Client: How does a nanobody grip a helical surface where greasy side chains lie among charged and polar ones? My target is a RelE/ParE family toxin of a type II toxin-antitoxin system, from unclassified Bacteroidota.

Target: MVNSRIVKVKRQFDEQGREIVAYIRQKSEQNSQKFIYEVDKVTDQIKQTPKAFPQELNLPSKYNWYRFAIVMKSWKIVFKVTDKYLVFLSIVYAGRHPREVVKLRTSDYS

Starting nanobody: QVQLVESGGGSAQPGGSLRLSCAVSGSIFSNGSLGWFRQAPGKQRELVARISSDGSTINYADSVKGRFTISRDNGWNTVYLQSNSLKPEDSAVYYCNVRVRSAALGIDVNYWGQGTQVTVSS

Predicted starting complex, target first:
Amino acid sequence: MVNSRIVKVKRQFDEQGREIVAYIRQKSEQNSQKFIYEVDKVTDQIKQTPKAFPQELNLPSKYNWYRFAIVMKSWKIVFKVTDKYLVFLSIVYAGRHPREVVKLRTSDYS
Amino acid sequence: QVQLVESGGGSAQPGGSLRLSCAVSGSIFSNGSLGWFRQAPGKQRELVARISSDGSTINYADSVKGRFTISRDNGWNTVYLQSNSLKPEDSAVYYCNVRVRSAALGIDVNYWGQGTQVTVSS
Repeated sequence: MVNSRIVKVKRQFDEQGREIVAYIRQKSEQNSQKFIYEVDKVTDQIKQTPKAFPQELNLPSKYNWYRFAIVMKSWKIVFKVTDKYLVFLSIVYAGRHPREVVKLRTSDYS
Repeated sequence: QVQLVESGGGSAQPGGSLRLSCAVSGSIFSNGSLGWFRQAPGKQRELVARISSDGSTINYADSVKGRFTISRDNGWNTVYLQSNSLKPEDSAVYYCNVRVRSAALGIDVNYWGQGTQVTVSS
């Protein structure tokens, strides 16, 4: 399946991913490399079939724009998919409070 | 799983040749910058040669220019180091390296093989 959408990566996503890498690396270089590999794998899967991923219930929208993926059972990637764009919004610990997820709609417009 | 397996090491006479090979897991080969490093006893590991992921950029250590050639075979997910005109100072353990830049995070990740010994008699 050919991905025709323009892929955007928010600065927050990059910063959060690097923070997670640094956190993991303090405990295990090997696990940090595995995390990086798994994030690349999941983001590639998202690029291929973004609408196969579940809707983010804390970001309801009329056209089901906001969706998420889980990495290594612990980390949550939140992204937006429209006809034209695929936007990677954040990657955080999956147990994060819903109020923090709701803020993604505001930063999406920035 | 990521695996790098070196082969082709061994003994050579001065002026001889060896061809080193490194088979790389397909998941990282096509996106990786491929390299050969070496480490002699009592010395730090040093770059010998590197070839970019698309093959367009090749770099050699000054000590091996004109004698060593790095190449990649994308059909067999293998990187080679053709080592000609060998000298005793080329004796070292040679390590295969794949450096992949994470597409999602923009971070370089290095994968290393276990190494293969090259010994050039004095």

Consultant: It has to cover the hydrophobic parts without stranding polar groups. Every structure and outcome here is a computed prediction, not a laboratory measurement. Numbering is sequential along each chain, not an antibody scheme, and substitutions are always in the nanobody.

Client: In CDR3, Ala104 rests against target Asp40 and Thr43, with a backbone hydrogen bond to Asp40. Is Ala104→Asn an improvement over the starting design?

Consultant: No, it's a large predicted step backward, with no reliable binding pose. A polar amide may be costly to bury here.

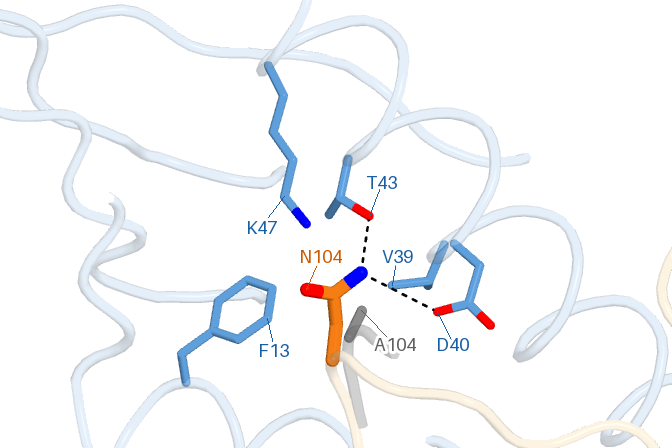
Ala104→Asn near target Asp40 and Thr43, with the old side chain gray, the new one orange and target residues blue. The close-ups each come from a single predicted structure, whose polar contacts are dashed; the description keeps to bonds found in a majority of the models.

Client: Ser102 hydrogen-bonds to target Asp40. Would Ser102→Glu disrupt binding?

Consultant: Yes, predicted binding is badly disrupted, and no convincing complex forms. Glutamate probably crowds the spot and repels the aspartate.

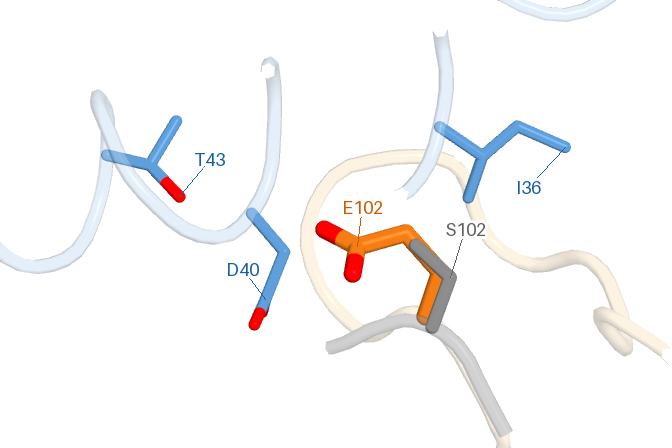
Ser102→Glu beside target Ile36, Asp40 and Thr43.

Client: If we swap in Ser102→Val at that same contact, does the binder hold on differently?

Consultant: Yes, it is expected to lose much of its hold, and its placement is uncertain. Valine adds no charge, so its branching or missing hydroxyl may be responsible.

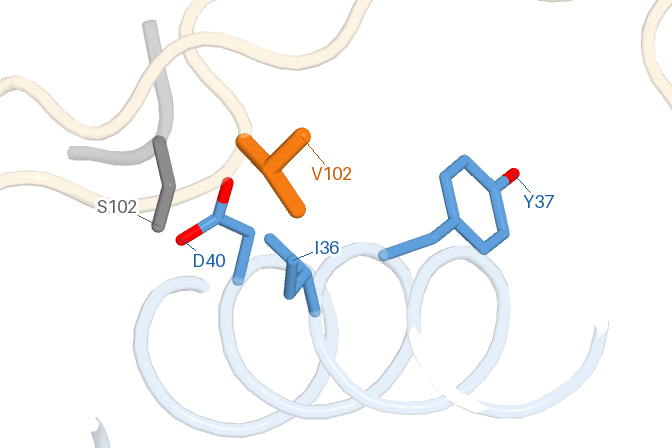
Ser102→Val laid onto the earlier pose, near target Ile36, Tyr37 and Asp40.

Client: Leu105 lies against target Gly17 and Val39, its backbone bonded to Arg18. Our Gly106 and Tyr111 graze target Arg18 and Tyr37, respectively. With Leu105→Pro, Gly106→Glu and Tyr111→Phe, which way would binding move?

Consultant: Sharply downward, the prediction suggests, with no settled pose. Proline could distort the loop, but the three effects can't be separated.

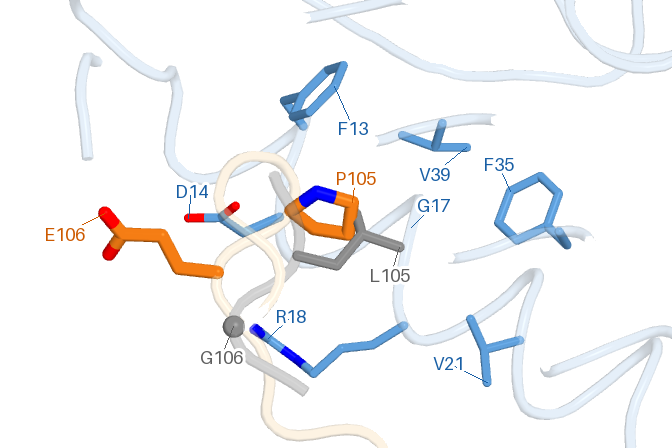
Leu105→Pro and Gly106→Glu near target Asp14, Gly17, Arg18 and Val39.

Client: How does replacing only that leucine, Leu105→Tyr, affect the favourability of binding?

Consultant: Computed favourability drops steeply, leaving no dependable pose. Target Gly17 probably offers a shallow hollow that accepts leucine but not a long ring with a polar tip.

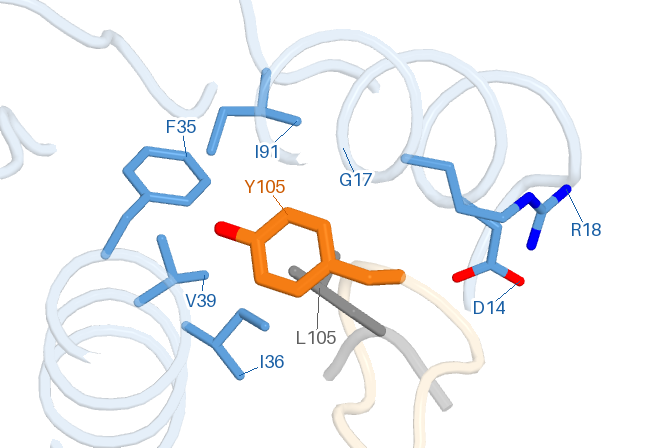
Leu105→Tyr near target Gly17, Arg18 and Val39.

Client: Val109 contacts target Gln33 and Ile36, our Asn110 brushes that glutamine, and Ser27 in CDR1 has no steady partner. Describe the affinity change from Ser27→Glu, Val109→Arg and Asn110→Gln.

Consultant: Predicted affinity falls, and the pose is unresolved. Putting a charge beside target Ile36 is one possible cause.

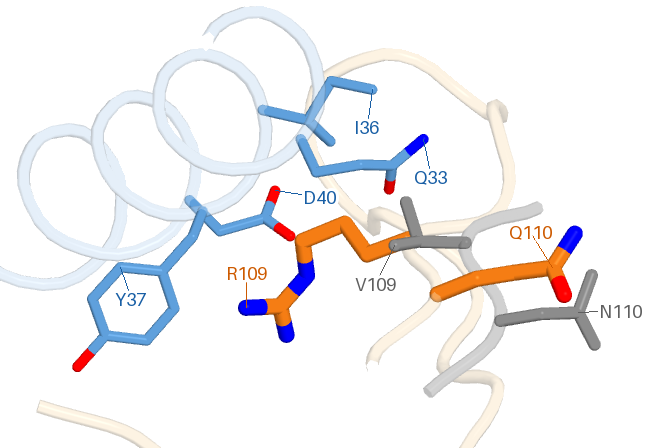
Val109→Arg and Asn110→Gln near target Gln33, Ile36 and Tyr37.

Client: Asn31 in CDR1 makes no lasting target contact. Is the Asn31→Tyr variant an improvement?

Consultant: Yes, a large predicted improvement, and it becomes the current lead. The ring lies against target Gln33, Lys34 and Tyr37, probably giving CDR1 its own anchor. The pose shifts: our Ser27 hydrogen-bonds to target Gln30, while our Ile28 and Val100 meet target Gln33 and Ile36, respectively. Our Ser102 and Ala104 give up their bonds to target Asp40.

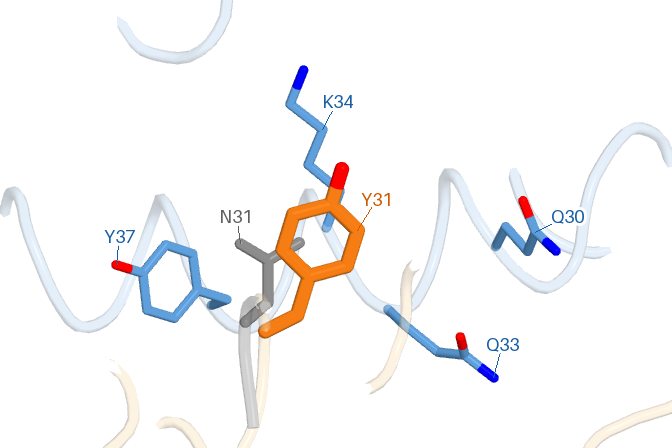
Asn31→Tyr near target Gln30, Gln33, Lys34 and Tyr37, with the old binder laid onto the new pose.

Client: Ser53 in CDR2 skims target Tyr37, Val100 touches target Ile36, and Leu105 now also reaches target Phe13. Would Ser53→Gly, Val100→Ser and Leu105→Phe disrupt binding?

Consultant: Yes, modelled binding suffers severely, with no trustworthy pose. Lost hydrophobic contact at 100 or an awkward ring at 105 could contribute.

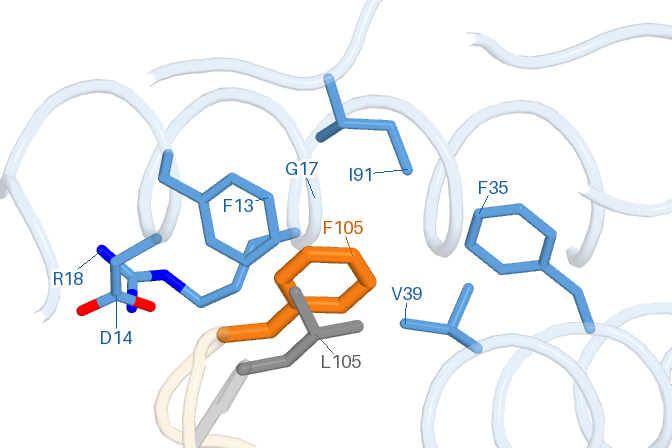
Leu105→Phe near target Phe13, Gly17 and Val39.

Client: If we swap in only Val100→Leu, next to target Ile36, does the hold change?

Consultant: Yes, it is predicted to hold on better, and this becomes the current lead. Leucine touches target Gln33 as well as Ile36, presumably through its longer reach. Our Ser27 moves its hydrogen bond from target Gln30 to Gln33, which also gains one from our Ile28 backbone and loses one from our Tyr111.

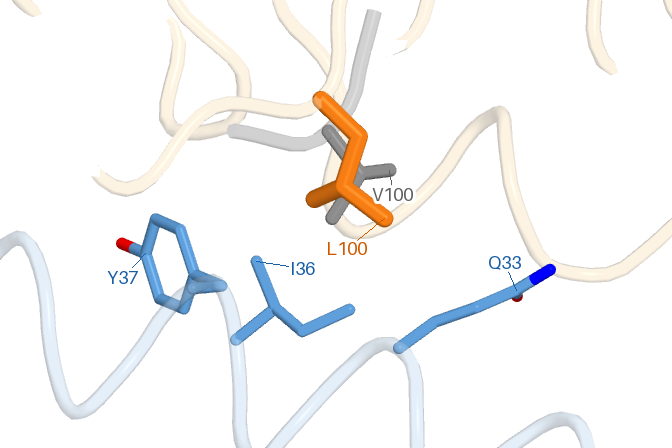
Val100→Leu beside target Gln33, Ile36 and Tyr37.

Client: Ile28 both leans on target Gln33 and makes that backbone bond. If the current lead acquires Ile28→Val, where would binding move?

Consultant: Probably nowhere; the prediction stays flat, so isoleucine remains. Both contacts survive, suggesting that the extra carbon matters little.

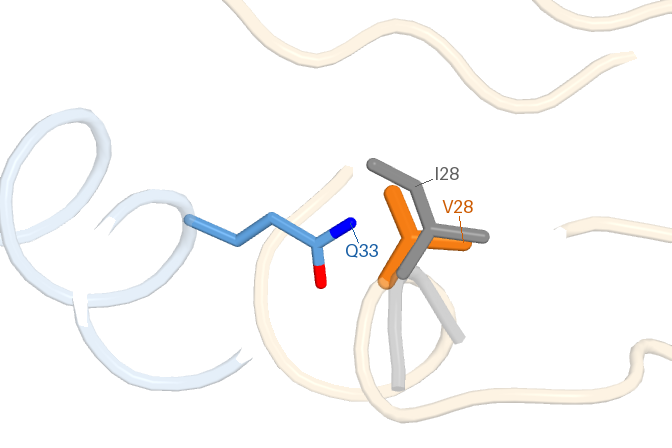
Ile28→Val beside target Gln33.

Client: Arg101 lightly touches target Ile36 and Asp40, Leu105 sits against target Phe13, Gly17 and Val39, and Gly106 grazes target Arg18. How do Arg101→Lys, Leu105→Ile and Gly106→Ser affect favourability?

Consultant: It goes down in the prediction. Lys101 keeps the light contacts and Ser106 hydrogen-bonds to target Asp14, but Ile105 loses target Phe13 and the backbone bond to Arg18. CDR1 also loses its bonds to target Gln33. Those losses may outweigh the gains.

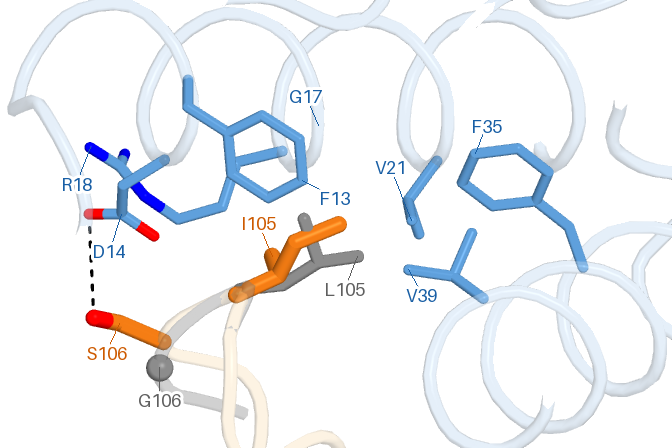
Leu105→Ile and Gly106→Ser near target Phe13, Asp14 and Arg18.

Client: Our Leu34 and Arg99 have no steady target partners, and Gly106 still just skims target Arg18. Describe the effect of Leu34→Ala, Arg99→Glu and Gly106→Lys.

Consultant: Predicted affinity rises, and all three enter the current lead. Lys106 lies against target Asp14 and forms a salt bridge with it, while the other two still lack steady contact. Charge pairing is a plausible reason, though no variant isolates it.

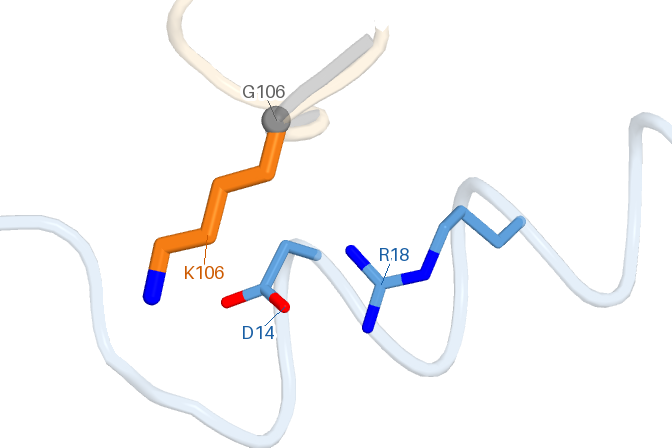
Gly106→Lys beside target Asp14 and Arg18.

Client: Ser102 now only brushes target Ile36, Val39 and Asp40. Is Ser102→Gly an improvement?

Consultant: No, it's a big predicted step backward. The backbones of our Ala103 and Ala104 gain bonds to target Asp40, but CDR1 loses its bonds to target Gln33, and our Leu100 loses a contact with target Tyr37. Serine may help set a loop shape that glycine loosens.

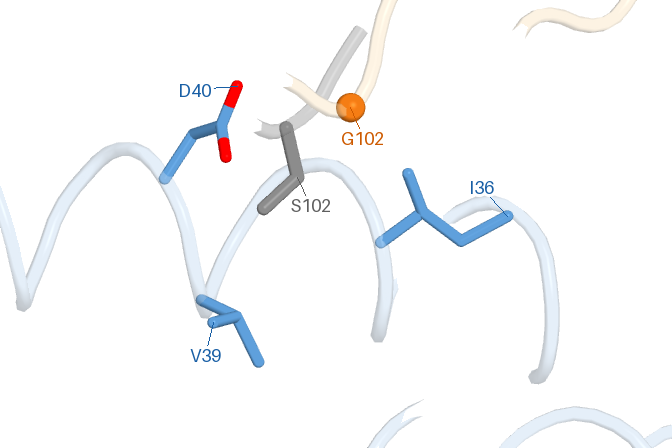
Ser102→Gly near target Ile36, Val39 and Asp40.

Client: Would Ser102→Tyr, at the same lightly touching position, disrupt binding?

Consultant: Yes, predicted binding is heavily disrupted, with no clear pose. The ring probably doesn't fit. All four replacements fare badly, suggesting that serine's small size and hydroxyl both matter.

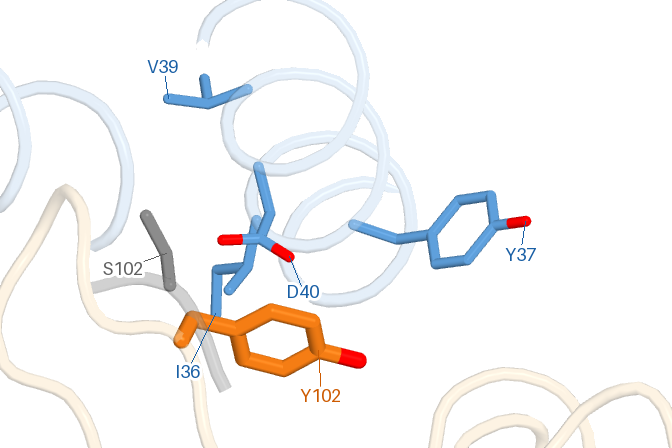
Ser102→Tyr near target Ile36, Tyr37 and Asp40.

Client: Tyr31 contacts target Gln30, Gln33, Lys34 and Tyr37; our Gly32 and Glu99 have no regular target contact. With Tyr31→Asn, Gly32→Ala and Glu99→Arg, does the binder hold on differently?

Consultant: Yes, its modelled hold is far weaker. None of the new residues engages the target steadily. The pose shifts, restoring CDR3 bonds to target Asp40 while CDR1 loses those to Gln33. That fits an anchoring role for tyrosine, although the other substitutions may contribute.

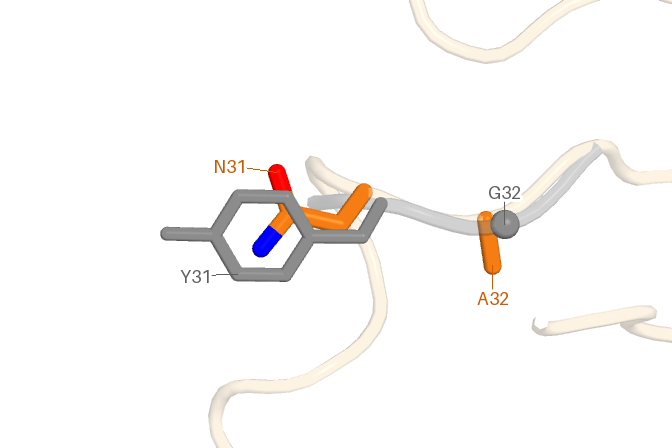
Tyr31→Asn and Gly32→Ala, with the old binder laid onto the new pose.

Client: Ala104 now nestles against target Phe13 and Thr43. If the current lead acquires Ala104→Trp, which way would binding move?

Consultant: Downward, according to the prediction. Tryptophan reaches target Val7, Val9, Asp40, Thr43, Lys47 and Phe88, and hydrogen-bonds to Thr43 and Asp44. However, our Leu100 loses target Tyr37 and our Leu105 loses target Phe13. The bulk may unseat the rest of the loop.

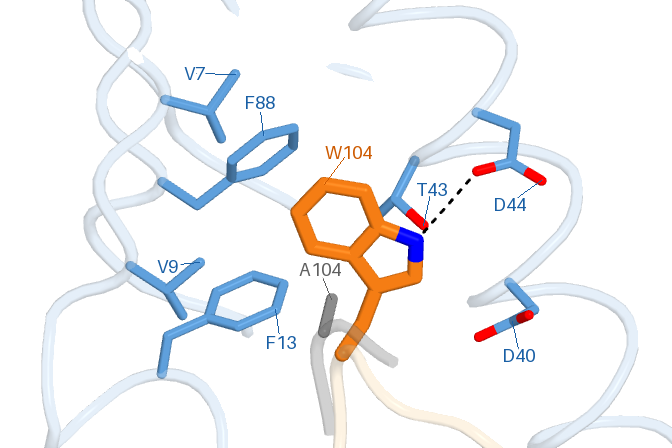
Ala104→Trp among target Val9, Phe13, Thr43, Asp44 and Phe88.

Client: Tyr31 covers the target patch around Lys34, Lys106 pairs with target Asp14, and our Ser33 has no stable contact. How do Tyr31→Asn, Ser33→Asp and Lys106→Gly affect favourability?

Consultant: Computed favourability falls a long way, and no credible pose emerges. Removing both the ring and the salt bridge probably costs two attachment points; the aspartate's share is unknown.

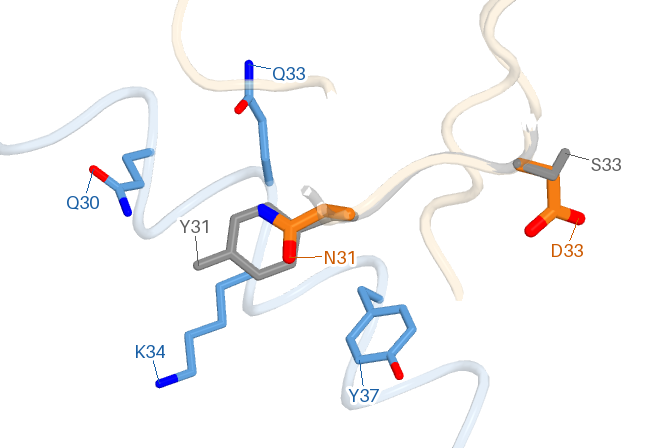
Tyr31→Asn and Ser33→Asp laid onto the earlier pose, near target Gln30, Gln33, Lys34 and Tyr37.

Client: Which design comes out best overall?

Consultant: The one carrying Asn31→Tyr, Leu34→Ala, Arg99→Glu, Val100→Leu and Gly106→Lys. Its predicted binding is far better than the starting design's, and its interface is confidently modelled.

Final nanobody: QVQLVESGGGSAQPGGSLRLSCAVSGSIFSYGSAGWFRQAPGKQRELVARISSDGSTINYADSVKGRFTISRDNGWNTVYLQSNSLKPEDSAVYYCNVELRSAALKIDVNYWGQGTQVTVSS

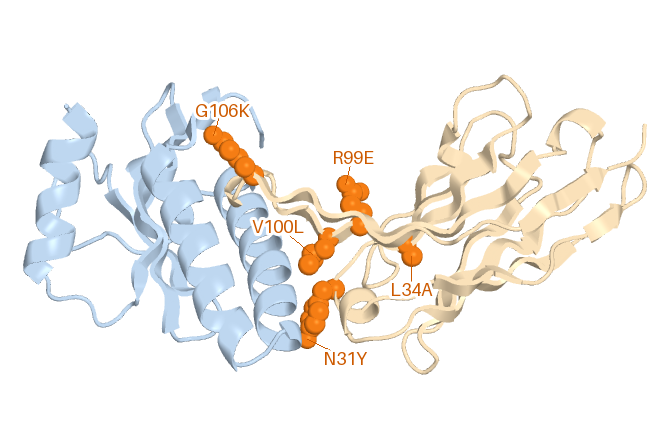
The final complex, with the target pale blue, the binder pale orange and side chains that differ from the start as orange spheres.

Client: So what does this target want from a binder?

Consultant: The predictions favor a grip shared between two loops. In CDR1, that means tyrosine at 31 against target Gln30, Gln33, Lys34 and Tyr37, with our Ser27 and the backbone at 28 bonding to target Gln33. In CDR3, they favor leucine at 100 over target Ile36, serine at 102, a small alanine at 104 by target Thr43, and leucine at 105 against target Phe13, Gly17 and Val39. Our Ile107 adds contact with target Arg18 and Ile36, and lysine at 106 seems to suit target Asp14.

They disfavor replacing Ser102, enlarging Ala104, or putting a ring at 105. Extra contacts around target Asp40 don't appear to pay when they come at the expense of CDR1 or those two leucines.